Designing a minibinder against a Bacillus cereus group peptidylprolyl isomerase

The surface this minibinder covers on the Bacillus cereus group peptidylprolyl isomerase combines helices with a strand at the end of the target chain. Every effect on binding described here comes from a calculation on computed structures, with no experiment behind it.

Target sequence: MKKIVCLLTMASMLTLSACGTNFSDNIVTSTAGNITKEEFYRALKQQTGTFVLRNMLVEKTLMIDYKINEEKVTQKYEEYKKQYGNQFEAFLQQQNLNEDTFKTSIRMQLLTEKAVERNISEKEIKSNYKPELRVSQIFAKDEKTIQTIKEELAKGSPFEELAKQYSEDTITKEKGGDLGYMGPEKMSQEFKEVVYKLKKGDTSEIIQTTNGYRIIKVTDIGVVRRFVL

Starting binder: SAEDEKNAYIAGALIEALKEAAKEGDEEAIYAILFILDRIKKKSSPEWKDFWKQIFKKAYEILKKKGLGEKFFRFE

Structure prediction before any mutation:
Amino acid sequence: MKKIVCLLTMASMLTLSACGTNFSDNIVTSTAGNITKEEFYRALKQQTGTFVLRNMLVEKTLMIDYKINEEKVTQKYEEYKKQYGNQFEAFLQQQNLNEDTFKTSIRMQLLTEKAVERNISEKEIKSNYKPELRVSQIFAKDEKTIQTIKEELAKGSPFEELAKQYSEDTITKEKGGDLGYMGPEKMSQEFKEVVYKLKKGDTSEIIQTTNGYRIIKVTDIGVVRRFVL
Amino acid sequence: SAEDEKNAYIAGALIEALKEAAKEGDEEAIYAILFILDRIKKKSSPEWKDFWKQIFKKAYEILKKKGLGEKFFRFE
Repeated sequence: MKKIVCLLTMASMLTLSACGTNFSDNIVTSTAGNITKEEFYRALKQQTGTFVLRNMLVEKTLMIDYKINEEKVTQKYEEYKKQYGNQFEAFLQQQNLNEDTFKTSIRMQLLTEKAVERNISEKEIKSNYKPELRVSQIFAKDEKTIQTIKEELAKGSPFEELAKQYSEDTITKEKGGDLGYMGPEKMSQEFKEVVYKLKKGDTSEIIQTTNGYRIIKVTDIGVVRRFVL
Repeated sequence: SAEDEKNAYIAGALIEALKEAAKEGDEEAIYAILFILDRIKKKSSPEWKDFWKQIFKKAYEILKKKGLGEKFFRFE
């Protein structure tokens, strides 16, 4: 259970013993009666302490756009119950939760995970489902130069400093070789085959290209698709 | 419209959650929040375009302060 789900659900403890399929006129059922959409919106604008109602609107929006298998919600609930054993009731009480509100938080967690999965679209699957990588390079035209750099890396010299000192890529040299985040569509096949075998922090063997010789470091593993500004 | 006004409220709540996720360095939560914002933006009426531009600019600035701007955003 991640912090975003906890933050949202801790504030949204109120009301969803009935996730109805038809909310066109009423958003909330309570012992005092129903709450209309207009009352809810007005309350959000007027009551600073009703963070719960705000988070319920976010939850409903997520459920409209993404369907969740309620069997998975129940399975996850039973996993938590088994995990906590005799401590489960105390855990719920510490969080001011009951079965229904805890299942709501689980549902929010699963909806959030599904939203992330949906951002990895069919197009991204066809592109081999690979995250963007942040990479740095050191370039030299001469094989002897790149071999010397490899030896200095093996001695523990920092990659960024060797790039600043020796790289012949004038665009990235002063940035320690940093090429930024790039997706597989921006990579040649040779480059792609090397970098996706590396873990974060790894450096490659020497790569010969038509223009000379390179050593690559993966500095971060990014997201599948960045958002455009 | 009434739907766009509700979505503007949702955007505000998501921006507050983004601040908290960024404070905690929770990159999975950050990505999920940005994804939801993007889906809502894409469904919005054209008259709300400037509102959503400002929401995404604010999201970027929140992440930039934590060194995460380039990880989640690119510029066209």

Each trial edits the incumbent, the best design so far. Residues numbered up to 76 are the binder's unless marked otherwise, and higher numbers are always the target's.

Trial 1. Ala29 has no stable contact, while Arg74 lies against Arg226 and Val228 and pairs its backbone with Phe227 and Leu229. Which direction does binding move with p.Ala29Leu + p.Arg74Glu?

Prediction: Nowhere; it stays about flat, and the starting design remains. Leu29 reaches target Lys3 and Ile4, and Glu74 adds a salt bridge to Arg226, yet together they bring no clear benefit.

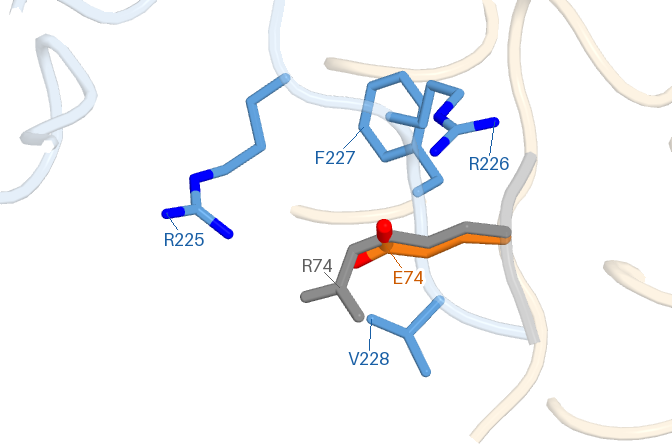
The p.Arg74Glu edit near target Arg226 and Val228, with the old binder laid onto the new pose (old side chain gray, new orange, target blue). Here and below, any dashes link polar atoms that lie close in one sampled model; only those that persist from model to model count as bonds in the text.

Trial 2. Glu24 has no lasting contact, and Lys71 only grazes Arg226. Does p.Glu24Trp + p.Lys71Val make this a better binder?

Prediction: No, a far worse one. The variant cannot be placed reliably on the target, so contacts offer no explanation.

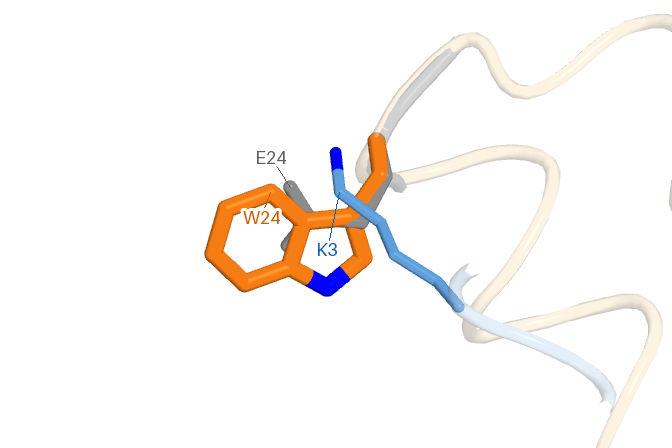
The p.Glu24Trp edit near target Lys3, with the variant laid onto the earlier pose.

Trial 3. Ala29 makes no steady contact, and Phe35, also in the second helix, brushes Phe227. If p.Ala29Lys + p.Phe35Glu were made, would binding suffer?

Prediction: No, it would improve, and both edits carry forward. The pose shifts, Glu35 forms a salt bridge with Arg226, and Ile36 meets Asn119, while Lys29 finds no regular partner. An acid probably suits this basic stretch, though neither edit is tested alone.

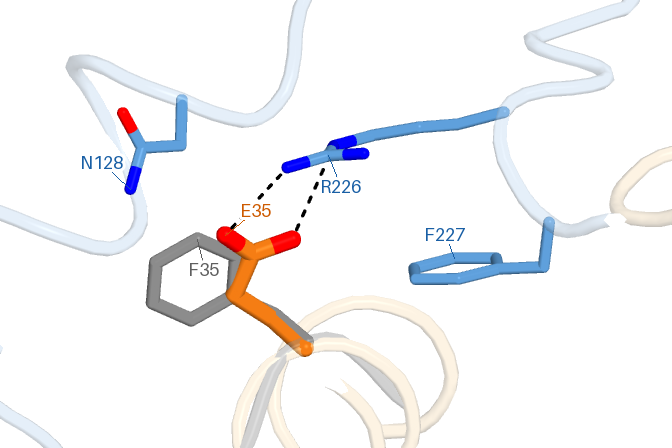
The p.Phe35Glu edit near target Arg226 and Phe227, with the old binder laid onto the new pose.

Trial 4. Arg74 now rests on Val228, its backbone still paired with the target strand. Would p.Arg74Glu alone be a step backward?

Prediction: No, a step forward, and it is kept. Glu74 retains those contacts and adds packing on Arg226. Replacing a positive charge beside an arginine plausibly helps. The flat result in trial 1 may reflect the earlier pose or the accompanying edit.

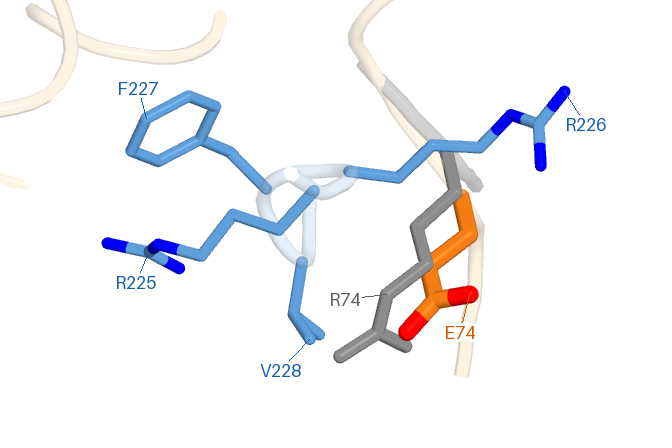
The p.Arg74Glu edit beside target Arg225 through Val228.

Trial 5. Ile36 touches Ile120 and Ile125, Asp38 pairs with Arg225 and touches Phe227, and Tyr60 in the third helix meets Leu229. Would p.Ile36Ser + p.Asp38Glu + p.Tyr60Phe outcompete the incumbent?

Prediction: Yes, plausibly it would, and it takes over. Ser36 hydrogen-bonds to the Asn119 backbone, Glu38 keeps Phe227 but loses the salt bridge, and Phe60 stays on Leu229. Tyr9 and Ile10 gain contact with target Leu62, and Tyr9 hydrogen-bonds to Thr112. The combination may seat the first helix better.

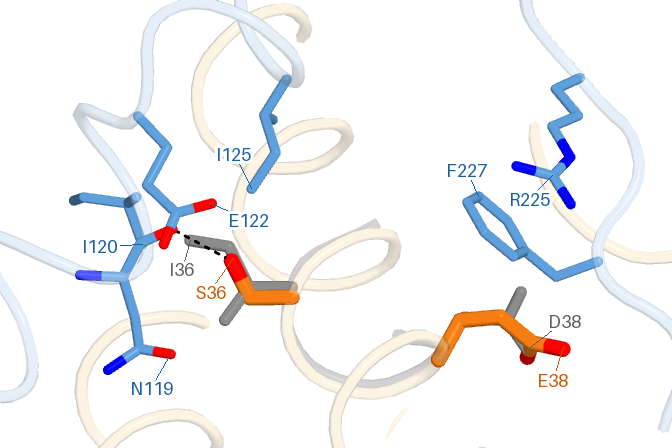
The p.Ile36Ser + p.Asp38Glu edits near target Asn119, Ile120, Arg225 and Phe227.

Trial 6. Glu5 in the first helix forms a salt bridge with target Arg54, and Ala32 in the second touches Ile120. Which direction does binding move with p.Glu5Tyr + p.Ala32Arg?

Prediction: Upward, and both edits stay. Tyr5 lies against target Arg54, Arg32 spans Ile120, Ile125 and Lys126, and Arg39 gains packing on Glu124. Broader packing may outweigh both the lost salt bridge and the repulsion from Lys126.

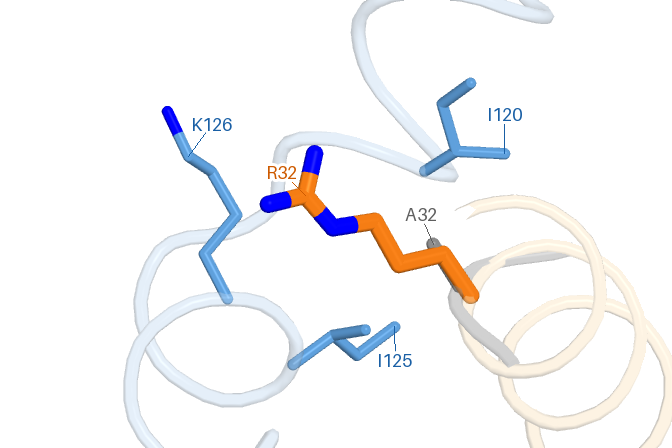
The p.Ala32Arg edit beside target Ile120, Ile125 and Lys126.

Trial 7. Tyr5 touches target Arg54, Glu35 now touches Ile125 and pairs with Arg225, and Phe72 in the fourth helix rests on Val223. Does p.Tyr5Phe + p.Glu35Asp + p.Phe72Leu make a better binder?

Prediction: No, a much worse one. Phe5 keeps its contact, but Asp35 loses the salt bridge and Leu72 leaves Val223. The shorter side chains may simply lack the reach.

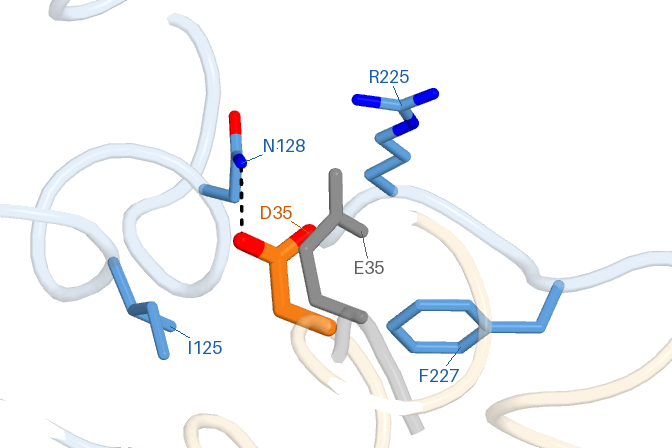
The p.Glu35Asp edit near target Ile125 and Arg225.

Trial 8. Leu34 sits against Phe227, and Glu74 in the binder's strand against Arg226 and Val228. If p.Leu34Met + p.Glu74Val were made, would binding suffer?

Prediction: No, it would hold roughly steady, so the incumbent stays. Both replacements keep those partners, and the backbone pairing survives. An acid at 74 therefore seems dispensable, perhaps because valine suits strands.

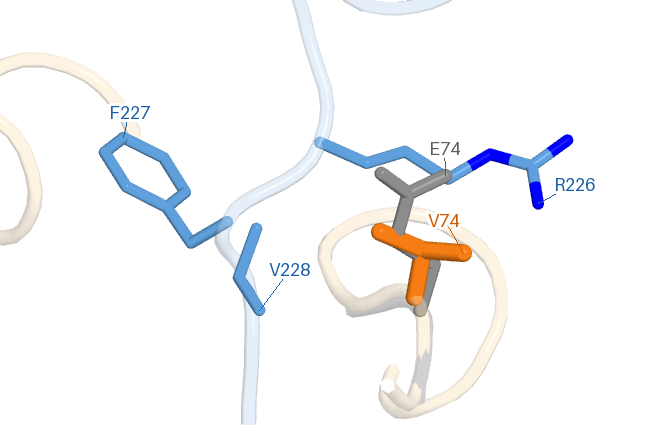
The p.Glu74Val edit beside target Arg226, Phe227 and Val228.

Trial 9. Ser36 nestles against Asn119 and hydrogen-bonds to its backbone. Would p.Ser36Trp be a step backward?

Prediction: Yes, binding worsens sharply. Trp36 touches Asn119 without the hydrogen bond, and the links from Tyr9 to Thr112 and Glu35 to Arg225 disappear. The bulky ring probably disturbs how the binder sits.

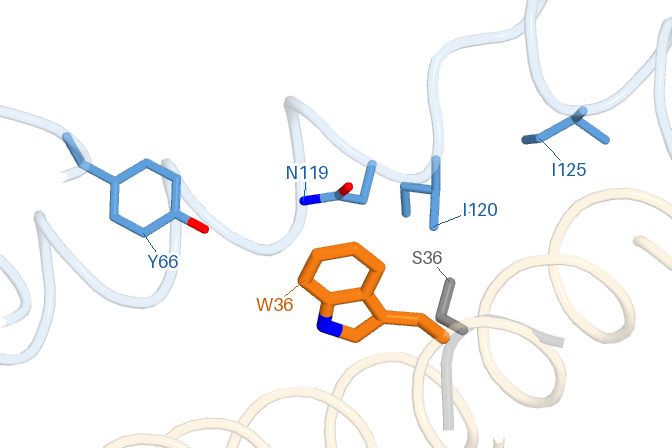
The p.Ser36Trp edit near target Tyr66, Asn119 and Ile120.

Trial 10. Glu35 pairs with Arg225, and Glu74 lies along Arg226 and Val228. Would p.Glu35Asn + p.Glu74Arg outcompete the incumbent?

Prediction: No, plausibly it would lose. Asn35 trades the salt bridge for a hydrogen bond, while Arg74 keeps the existing contacts. A more positive binder face likely suits these target arginines less well.

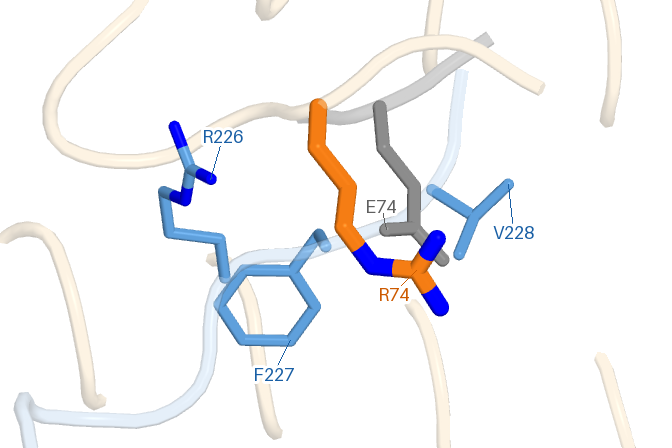
The p.Glu74Arg edit beside target Arg226 and Val228.

Trial 11. Glu35 engages Ile125 and Arg225. Lys71 in the fourth helix lies over Gly222 and Val223 and hydrogen-bonds to the Ile221 backbone. Which direction does binding move with p.Glu35Trp + p.Lys71Gln?

Prediction: Downward. Trp35 spreads across Ile125, Asn128, Glu185, Arg225 and Phe227, while Gln71 merely skims Arg226. The extra packing apparently cannot repay the lost salt bridge and lysine contacts.

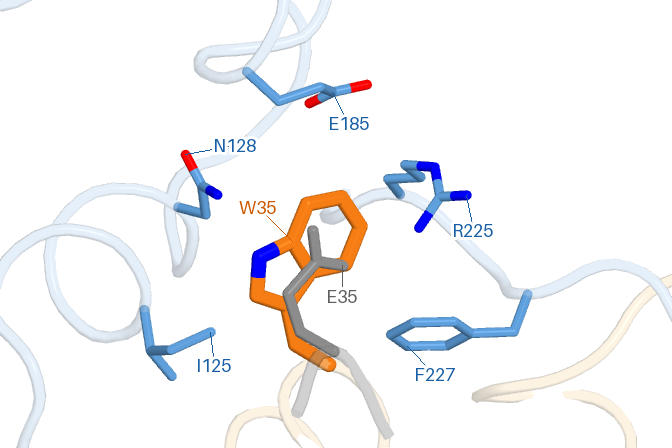
The p.Glu35Trp edit among target Ile125, Asn128, Glu185, Arg225 and Phe227.

Trial 12. Glu28, early in the second helix, touches Tyr129. Does p.Glu28Met make a better binder?

Prediction: No, a worse one. Met28 moves to Pro131, Tyr196 and Ile221, and Arg39 loses its salt bridge with Glu124. Reaching this hydrophobic patch may pull the helix from better contacts.

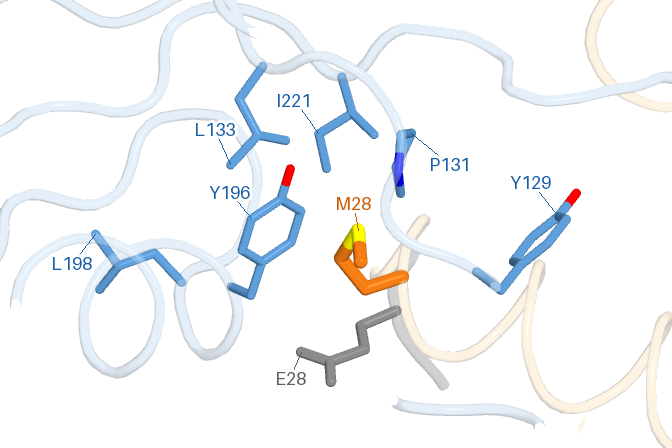
The p.Glu28Met edit near target Tyr129, Pro131, Tyr196 and Ile221.

Trial 13. Tyr31 fits against Tyr129, Val224 and Phe227, a helical turn from where Glu35 pairs with Arg225. If p.Tyr31Ile + p.Glu35Gln were made, would binding suffer?

Prediction: Yes, severely. Ile31 hardly reaches Phe227, and Gln35 touches Tyr129 instead of Ile125 and Arg225. Losing aromatic packing and a charge pair together is the likely cost.

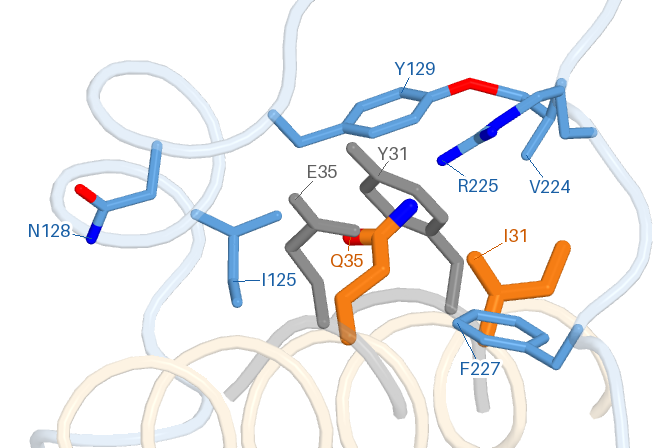
The p.Tyr31Ile + p.Glu35Gln edits near target Tyr129, Val224, Arg225 and Phe227.

Trial 14. Ala2 touches target Leu57, and Lys71 runs along Ile221 to Val223, its backbone bonded to Arg226. Would p.Ala2Gln + p.Lys71Gln be a step backward?

Prediction: Yes, binding worsens. Gln2 keeps its partner, but Gln71 has only glancing contacts. As in trial 11, the lysine's lost hydrogen bonds may matter, though neither trial isolates them.

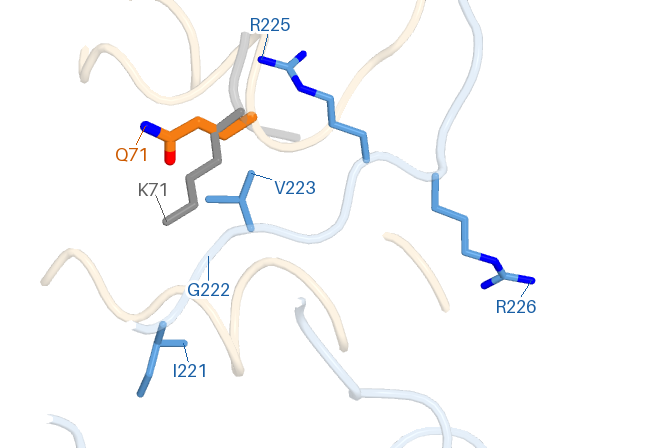
The p.Lys71Gln edit near target Ile221, Gly222 and Val223.

Trial 15. Glu35 holds Arg225, and Phe75 in the strand rests on Leu229. Would p.Glu35Met + p.Phe75Asp outcompete the incumbent?

Prediction: No, it would plausibly lose. Met35 touches Ile125, Arg226 and Phe227 but cannot form a salt bridge, and Asp75 has no stable partner. Both the missing charge pair and an acid facing a leucine could contribute.

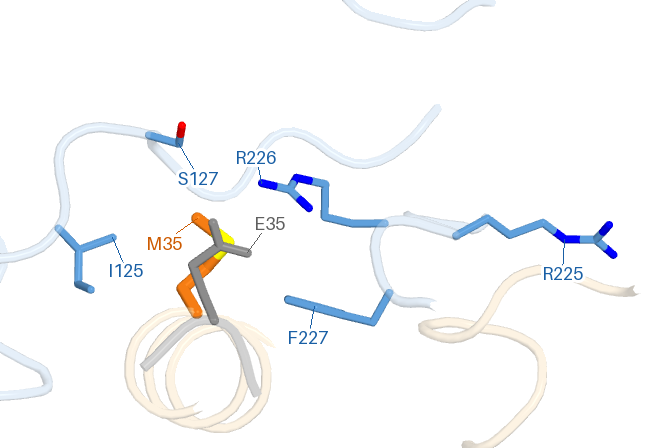
The p.Glu35Met edit near target Ile125, Arg225, Arg226 and Phe227.

Trial 16. Leu34 leans on Phe227, while Glu38 only brushes Arg225 and Phe227. Which direction does binding move with p.Leu34Ile + p.Glu38Asp?

Prediction: Downward. Both replacements contact Phe227, but Glu35 loses its bridge to Arg225 and Phe72 leaves Val223. The edited residues' own contacts do not explain the drop, which may come from a shift in the helix.

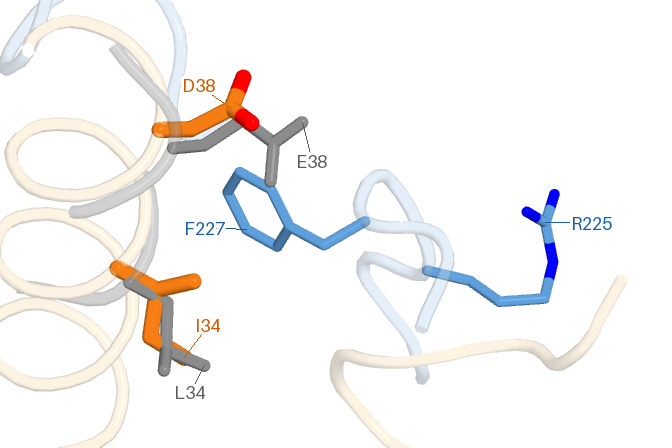
The p.Leu34Ile + p.Glu38Asp edits beside target Arg225 and Phe227.

Trial 17. Glu28 touches Tyr129, Glu38 skims Arg225 and Phe227, and Glu76 meets Val228. Does p.Glu28Leu + p.Glu38Tyr + p.Glu76Tyr make a better binder?

Prediction: No, a worse one. Leu28 and Tyr76 keep their partners, and Tyr38 settles on Phe227 as Tyr31 loses it. The contacts give no clear cause, though removing acids may weaken attraction to the target's arginines.

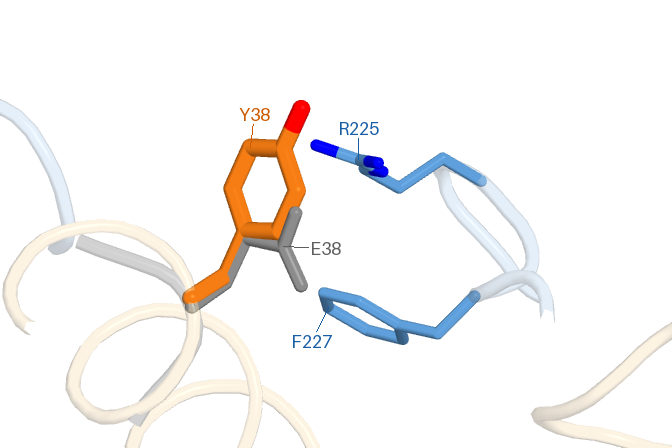
The p.Glu38Tyr edit beside target Arg225 and Phe227.

The best design overall comes from trial 6 and is predicted to bind far better than the start. It carries p.Glu5Tyr + p.Ala29Lys + p.Ala32Arg + p.Phe35Glu + p.Ile36Ser + p.Asp38Glu + p.Tyr60Phe + p.Arg74Glu.

Final binder: SAEDYKNAYIAGALIEALKEAAKEGDEEKIYRILESLERIKKKSSPEWKDFWKQIFKKAFEILKKKGLGEKFFEFE

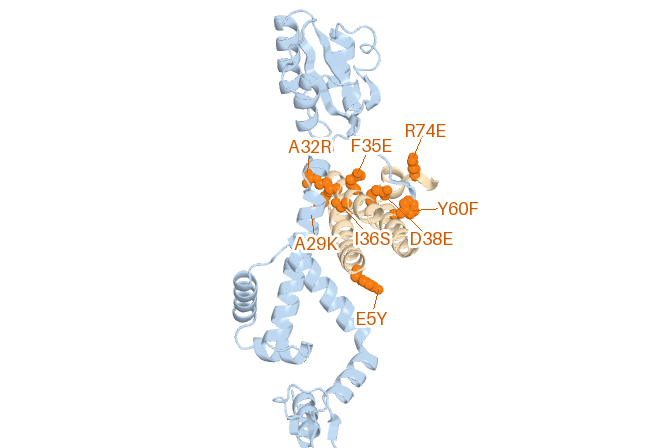
The final complex, with the target pale blue, the binder pale orange and side chains changed from the start as orange spheres.

The predictions favor a binder whose backbone at 72 and 74 pairs with target Phe227 and Leu229, surrounded by hydrophobic side chains at 34, 60, 72, 73 and 75 and an aromatic ring at 31. On the target's helices, the modelled interface relies on packing by Tyr5, Tyr9, Ile10 and Arg32, with Arg39 bridging to Glu122 and Glu124.

They also favor glutamate at 35 to reach Arg225, a small hydrogen-bond donor at 36 for Asn119, lysine at 71 for the Ile221 backbone, and glutamate or valine over arginine at 74. Single edits argue against tryptophan at 36 and methionine at 28. Combined edits suggest, less directly, avoiding a shorter or uncharged residue at 35, the loss of rings at 31, 72 and 75, and added bulk that costs existing polar contacts.